# Recognizing the strand face of an ATP synthase epsilon chain

A surface made of β-strands poses a chemical problem: a binder must cover low nonpolar side chains and exposed backbone without stranding the charges among them. This site, on the ATP synthase epsilon chain from Bacteroidales, mixes valines, glycines, a proline and a phenylalanine with acidic and basic residues. The binder is an antibody Fv, numbered sequentially along each chain. Every structure and binding outcome described here is computed rather than measured.

Target: MLQLVIVSPSGVVSRTAVEKVSFPGEMGAFTVLQGHAPLVSGLVRGEIVYAADGREERVGIVGGFVKVCRDEVEACVEIDAAKN

Starting Fv: VH: EVQLVESGGGLVQPGGSLRLSCAASGYTFSTYMIHWVRQAPGKGLEWIGGIVLQIDAPIFSPKFKGRFTISADTSKNTAYLQMNSLRAEDTAVYYCARSKIFKPMDYWGQGTLVTVSS VL: DIQMTQSPSSLSASVGDRVTITCRASSSSINSLLHWYQQKPGKAPKLLIYSTSNLQSGVPSRFSGSRSGTDFTLTISSLQPEDFATYYCQQYYFTTFPYTFGQGTKVEIK

The predicted pose of the binder on its target:
């Protein structure tokens, strides 16, 4: 399982274990799975998408960045209040 | 009252190392970033990097990656800047400042002087 | 690399003058908001304006900020003796390196 943490200016948005998570990357959307190589990527306006407890979750963002290392996924984002 | 106090500055020889501290009080430390910003004599402000305390995640200007590291001890409400392989051009006043991530730096410390000289 | 270029680098003005300082981003495709800081000699910088045009608490209404494209402007409508300082713009971006300062604009008494 990946350990996902999403942080915004107002606090921790999500802290959960997931099988995969998708990000709106600067170079295009991408999905992180267990065993993903280390990555640091900027994020653009779009949605972070992951499954938790059999439900798809979507977090609308204005932008941010994400760091992936050893199945830890740490995203720092500005939330898009209009889409949440 | 929000306060940030830098310490650990001083005279150091080229090639040496120095650790600066930023002691924070008057707010919930772990919900903010701490930034390090330096200013060489007569020059402008230069962002070195910061740490997102909620996730213990340092971020850096590309210029400083490799020689400088940023850490924190949330039990002491203190952030640190470790500077290695110091050069004369690292002579500056070093400030710490707080912000929410992606927000402006609303409180700054008084700065601590680092002089790198033979 | 996105850079901020402030102009002018320095200026001399009299009390009562209208002063305008510009900060230009190097890329028109950036999605950023810009902050302004004031620094007096021997002091730490102080936040003045955040997110282009919002005054920080306690900042006099003679200060204002605006944007046109990649040009951001700090205006002091009627310069006061306490406004002689160096002013820095600071960008943030939704990228790995969100914080970059302009080189500064020094405002001196004529």

Each round mutates the best design so far, called the template. Residues labelled heavy or light belong to the antibody, and the residues they touch belong to the target.

## The light CDR3 loop

Round 1 makes light Phe94Leu, replacing a ring that lies against the target's Val62, Gly63, Gly64 and Glu78. The variant is predicted to associate about as readily as the template, which stays unchanged. Leucine keeps only the contact with Gly63, so a smaller hydrophobic group appears to suffice here.

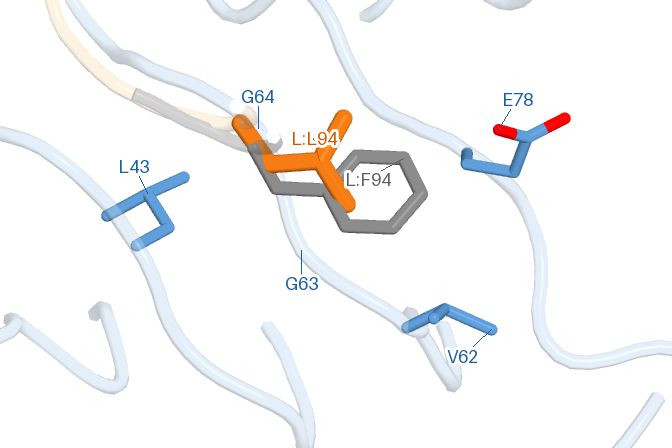
Light Phe94Leu near Val62, Gly63, Gly64 and Glu78, with the old side chain gray, the new one orange and target residues blue. Throughout, dashed lines are the polar contacts of just the one model drawn; only those that persist from model to model count as bonds in the text.

Round 2 makes light Tyr92Ile, where the tyrosine only grazes Glu78. This variant should bind about as well as the template, and it is not kept. Isoleucine makes no lasting target contact, while heavy Ile101 picks up Val7 and light Thr95 settles against Phe65. The tyrosine probably contributes little.

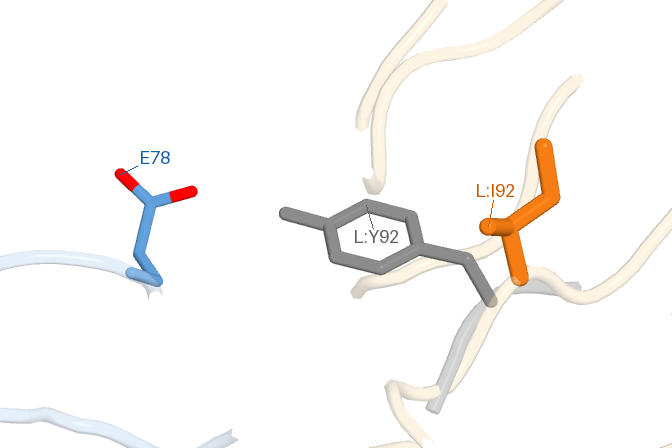
Light Tyr92Ile beside the target's Glu78.

Round 3 makes light Thr95Val, at a residue that brushes Glu26, Gly42, Gly64 and Phe65. Predicted binding suffers, and threonine stays. Valine skims Glu26 and Val44. Heavy Ile101 gains Val7, and heavy Phe102 trades Gly64 for Pro9 and Glu78, but heavy Lys103 loses its salt bridge to Glu78. Since valine resembles threonine with a methyl in place of the hydroxyl, that hydroxyl may help position the neighboring loops.

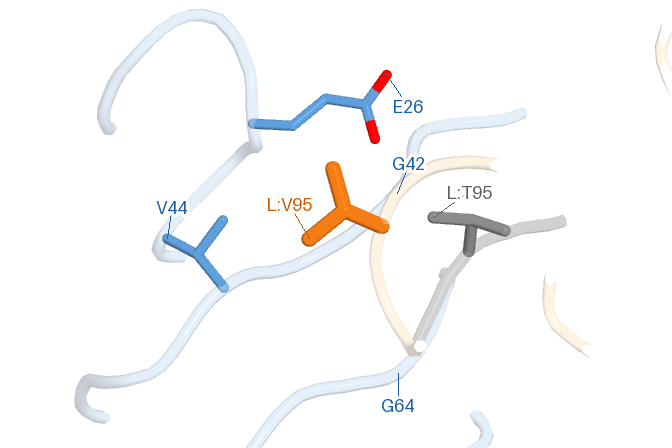
Light Thr95Val with Glu26, Gly42, Val44 and Gly64.

## The heavy loops around Phe65 and Cys76

Round 4 makes heavy Ile101Phe, at a CDR3 residue nestled among Ser8, Pro9, Phe65 and Cys76. The mutation is predicted to hurt binding severely and is dropped. No reliable bound arrangement emerges, so new contacts cannot be assigned. A rigid ring may be too large for the space that isoleucine fills.

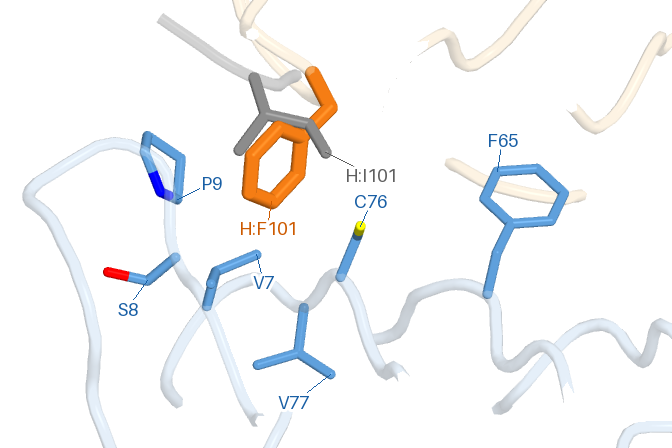
Heavy Ile101Phe with Ser8, Pro9, Phe65 and Cys76.

Round 5 makes heavy Ala57Met in CDR2, where alanine scarcely reaches Glu74. In models of the complex, the variant binds more favorably, and it becomes the template. Methionine rests against Phe65, Lys67 and Glu74. Its long, flexible side chain probably covers both the aromatic ring and the carbon stems of the charged residues, a surface mostly beyond alanine's reach.

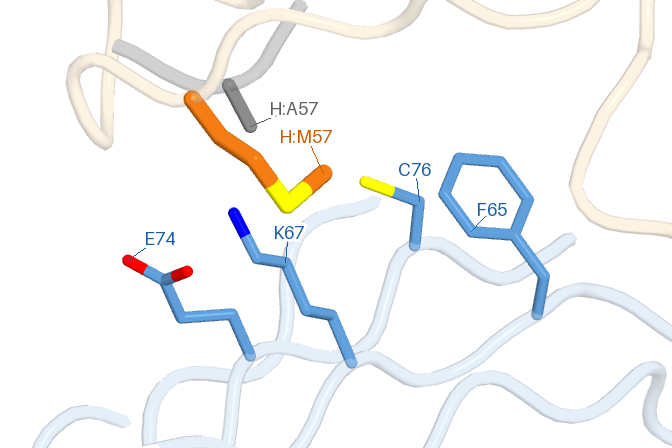
Heavy Ala57Met with Phe65, Lys67 and Glu74.

Round 6 makes heavy Phe102Gln, replacing a ring spread over Gly64, Phe65, Cys76 and Val77. The variant is expected to associate far less readily than the template, so phenylalanine remains. The modelling finds no trustworthy placement on the target. A polar amide is probably a poor cover for this nonpolar patch, where it would shed water for little return.

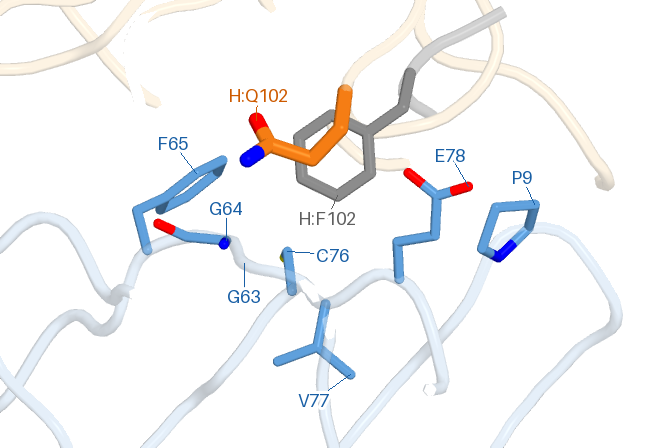
Heavy Phe102Gln with Gly64, Phe65, Cys76 and Val77.

## The glycine pair

Round 7 makes light Phe94Asn. In the present template, the ring covers Gly63, Gly64 and Glu78. The variant should bind less tightly and is set aside. Asparagine holds no persistent target contact, although heavy Ile101 gains Val7 and heavy Phe102 gains Pro9. Glycines leave the backbone open to a broad nonpolar partner, a role that leucine can apparently play but a short amide cannot.

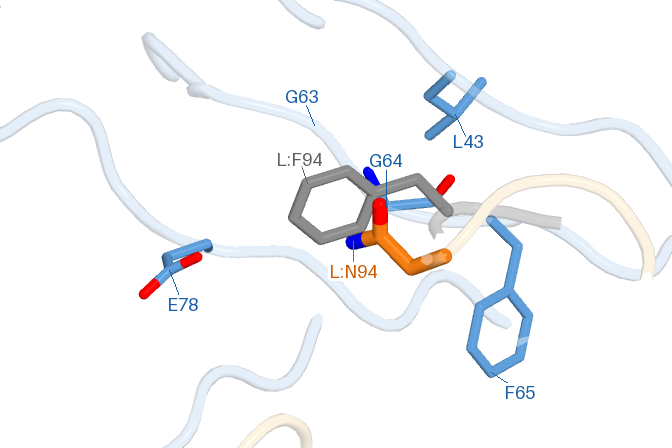
Light Phe94Asn with Gly63, Gly64 and Glu78.

Round 8 makes light Phe94Lys, removing the same ring from Gly63, Gly64 and Glu78. Computed binding declines, and the template stands. Lysine forms a salt bridge with Glu26 but leaves the glycines, and heavy Lys100 loses Pro9. The new ion pair seemingly fails to repay the lost packing.

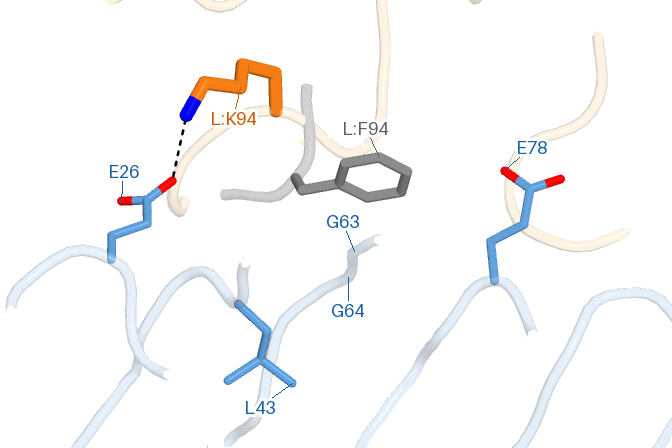
Light Phe94Lys with Glu26, Gly63, Gly64 and Glu78.

## The charged residues of the site

Round 9 makes heavy Lys103Arg. The lysine leans on Pro9, though the salt bridge to Glu78 seen in the starting design is absent from this template. The mutation is predicted to help binding and is carried forward. Arginine keeps Pro9 and pairs with Glu78. Its longer reach and flat guanidinium group, which can donate several hydrogen bonds, probably hold the carboxylate more steadily.

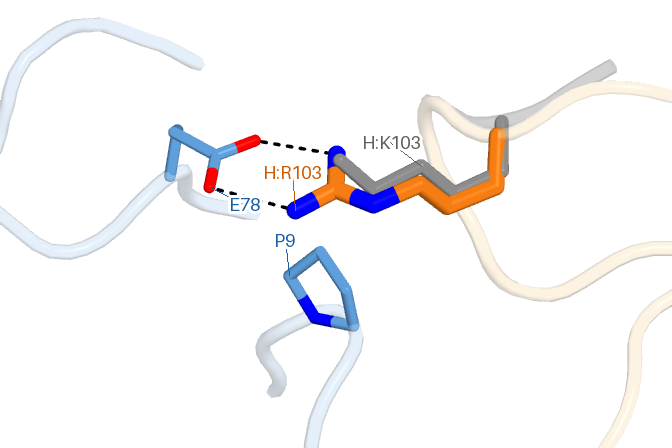
Heavy Lys103Arg with Pro9 and Glu78.

Round 10 makes light Ile30Glu/Leu33Arg/Tyr92Leu, changing two CDR1 residues and one in CDR3, none in steady contact with the target. The modelled variant binds more favorably, and all three mutations enter the template. Light Glu30 forms a salt bridge with Arg45, in a target loop, while light Arg33 and Leu92 make no stable contact. Elsewhere, heavy Val52 gains Cys76, light Thr96 gains Phe65, and heavy Gln54 loses a backbone hydrogen bond to Arg15. The ion pair is a plausible cause, but no variant separates it from the other changes.

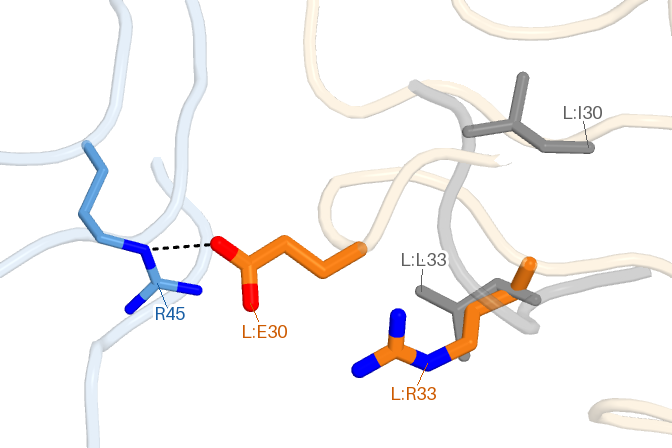
Light Ile30Glu/Leu33Arg and the target's Arg45, with the old binder superimposed on the new pose.

## The surface from Pro9 to Gly63

Round 11 makes heavy Ile59Leu, at a CDR2 residue resting on Phe65. The variant is predicted to associate about as readily as the template, which keeps isoleucine. Leucine meets the same ring, suggesting that the branching of the aliphatic group matters little here.

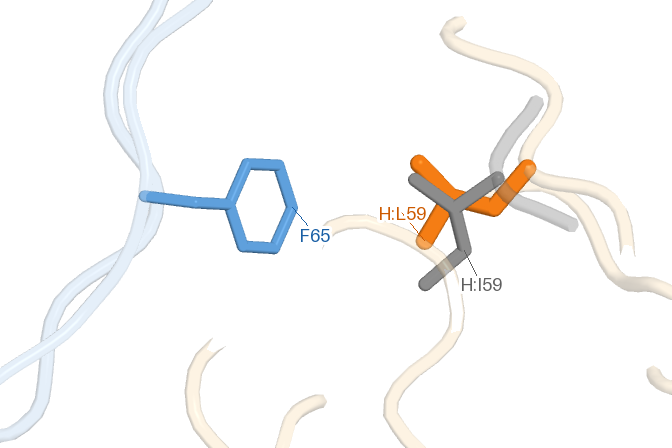
Heavy Ile59Leu against the target's Phe65.

Round 12 makes heavy Ile101Trp, where isoleucine now packs against Ser8 and Pro9. The variant should bind far less tightly and is discarded. Tryptophan reaches Val7, Ser8, Pro9 and Cys76, but its neighbors shift. Heavy Ile55 trades Val5 for Glu74, heavy Phe102 loses Cys76, and light Thr96 loses Phe65. As with phenylalanine, excess bulk is the likely trouble: one residue can touch more of the target while the interface as a whole fits worse.

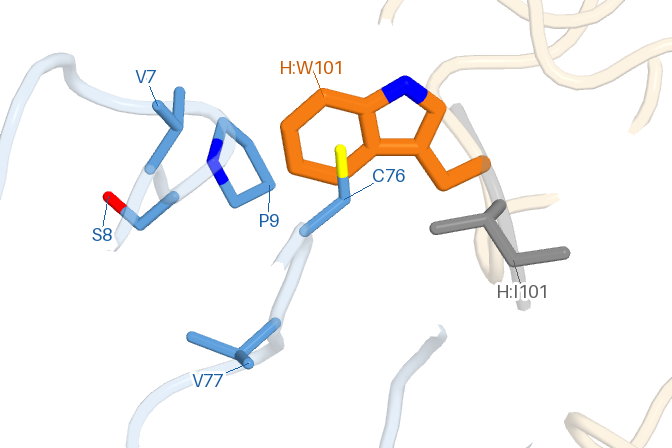
Heavy Ile101Trp with Val7, Ser8, Pro9 and Cys76, the old binder superimposed on the new pose.

Round 13 makes heavy Gln54Pro/Phe102Leu/Arg103Ser. The glutamine grazes Val7, Gly11, Val12 and Arg15, the phenylalanine spans Gly64, Phe65, Cys76, Val77 and Glu78, and the arginine engages Pro9 and Glu78. Predicted binding suffers, and none of the three is kept. Heavy Pro54 gains a backbone hydrogen bond to Arg15, and heavy Ile101 gains Val7. However, heavy Leu102 gives up Gly64 and Glu78, and heavy Ser103 merely brushes Pro9, with no salt bridge. Light Phe94 also loses Val62, and light Thr96 loses Phe65. Reduced coverage and the missing ion pair may both matter, but their effects cannot be separated.

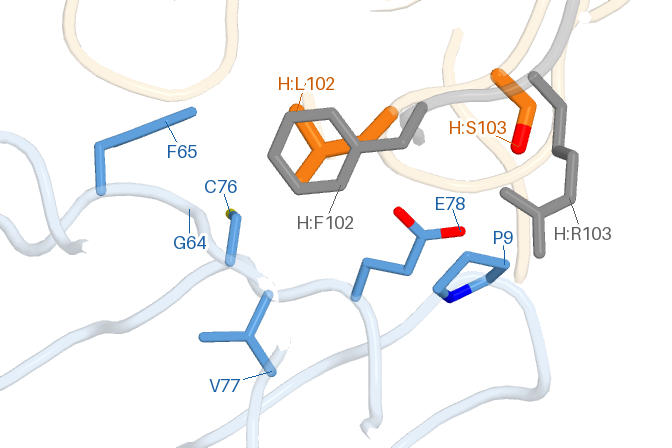
Heavy Phe102Leu/Arg103Ser with Pro9, Gly64, Phe65, Cys76, Val77 and Glu78.

Round 14 makes heavy Phe102Tyr, adding a hydroxyl to the ring that spans Gly64, Phe65, Cys76, Val77 and Glu78. The mutation makes essentially no difference to predicted binding, and phenylalanine stays. Tyrosine retains all those partners except Phe65. Set beside the glutamine result, this suggests that a polar tip is acceptable while the ring remains.

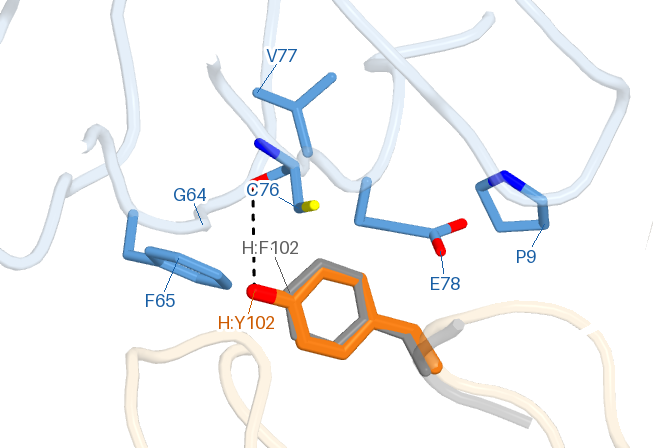
Heavy Phe102Tyr with Gly64, Phe65, Cys76, Val77 and Glu78.

Round 15 combines heavy Ile101Asn with light Phe94Gln/Thr95Ser. The isoleucine sits on Ser8 and Pro9, and the threonine skims Glu26, Gly42, Gly64 and Phe65. The phenylalanine covers Val62, Gly63 and Glu78, with a hydrogen bond from its backbone to that of Gly64. In the models, this variant binds far less favorably, and the template is retained. No dependable complex is predicted. Replacing two hydrophobic contact residues with amides is a likely cause, though no single mutation can be blamed.

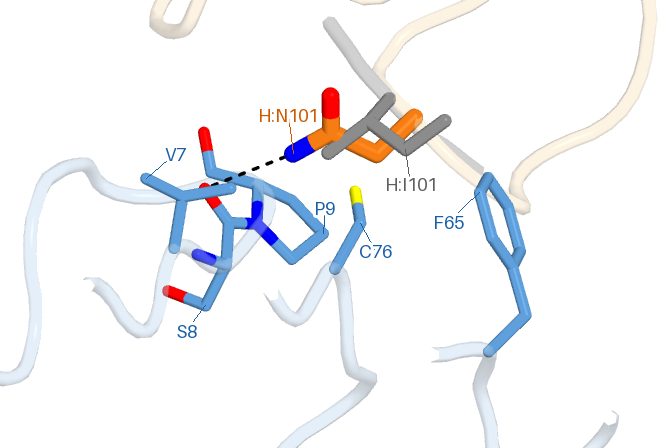
Heavy Ile101Asn with Val7, Ser8, Pro9, Phe65 and Cys76.

Round 16 makes light Phe94Tyr, at the residue that covers Val62, Gly63 and Glu78 and bonds to the Gly64 backbone. The variant is expected to associate about as readily as the template and is not adopted. Tyrosine packs against all of these and hydrogen-bonds to Glu78, while the backbone bond to Gly64 is no longer seen. The new bond may simply offset that loss and the water it displaces.

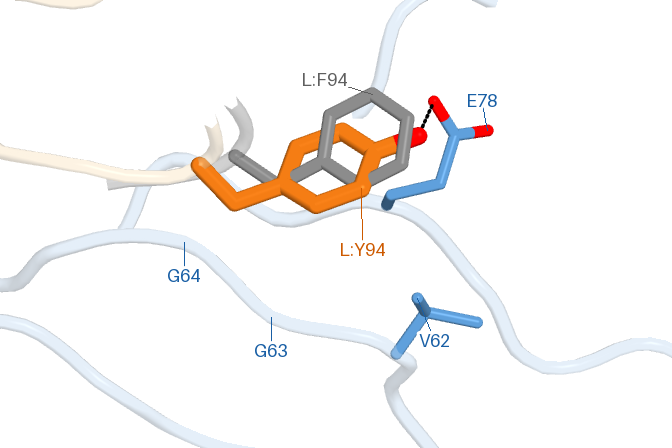
Light Phe94Tyr with Val62, Gly63, Gly64 and Glu78.

## The interface as a whole

The best design is the template from round 10, carrying heavy Ala57Met/Lys103Arg and light Ile30Glu/Leu33Arg/Tyr92Leu. It is predicted to bind far better than the starting Fv, through a confidently modelled interface.

Final Fv: VH: EVQLVESGGGLVQPGGSLRLSCAASGYTFSTYMIHWVRQAPGKGLEWIGGIVLQIDMPIFSPKFKGRFTISADTSKNTAYLQMNSLRAEDTAVYYCARSKIFRPMDYWGQGTLVTVSS VL: DIQMTQSPSSLSASVGDRVTITCRASSSSENSRLHWYQQKPGKAPKLLIYSTSNLQSGVPSRFSGSRSGTDFTLTISSLQPEDFATYYCQQLYFTTFPYTFGQGTKVEIK

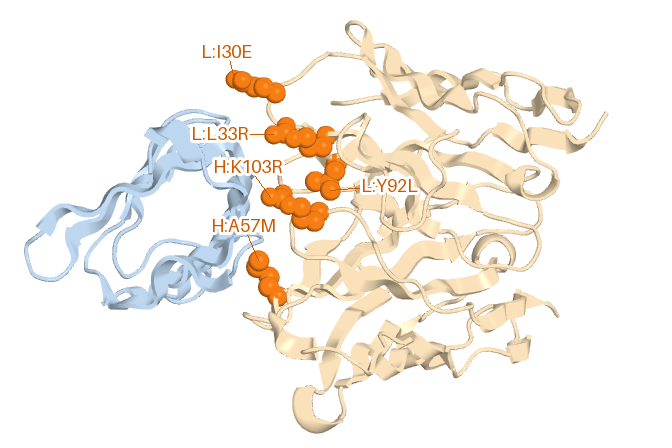
The final complex, with the target pale blue, the binder pale orange and side chains that differ from the start as orange spheres.

The predictions favor a closely fitted nonpolar center. Heavy 101 suits a compact aliphatic residue, isoleucine, against Ser8 and Pro9, with heavy Lys100 also on the proline. Heavy 102 suits phenylalanine or tyrosine over Gly64, Cys76 and Val77. Light 94 accepts phenylalanine, tyrosine or leucine at the glycine pair, and light 95 prefers threonine to valine.

Around that center, the models favor methionine at heavy 57, reaching Phe65, Lys67 and Glu74, and either isoleucine or leucine at heavy 59. Heavy Val52 on Cys76, heavy Ile55 on Val5 and Val7, and light Thr96 on Phe65 complete the packing, though no round tests them. Arginine is favored at heavy 103, opposite Glu78, and glutamate at light 30 may help opposite Arg45, although it is tested only in combination.

The predictions argue against aromatic bulk at heavy 101, glutamine at heavy 102, and asparagine or lysine at light 94. Charge pairing appears useful on this target when it adds to the nonpolar packing, and costly when it replaces it.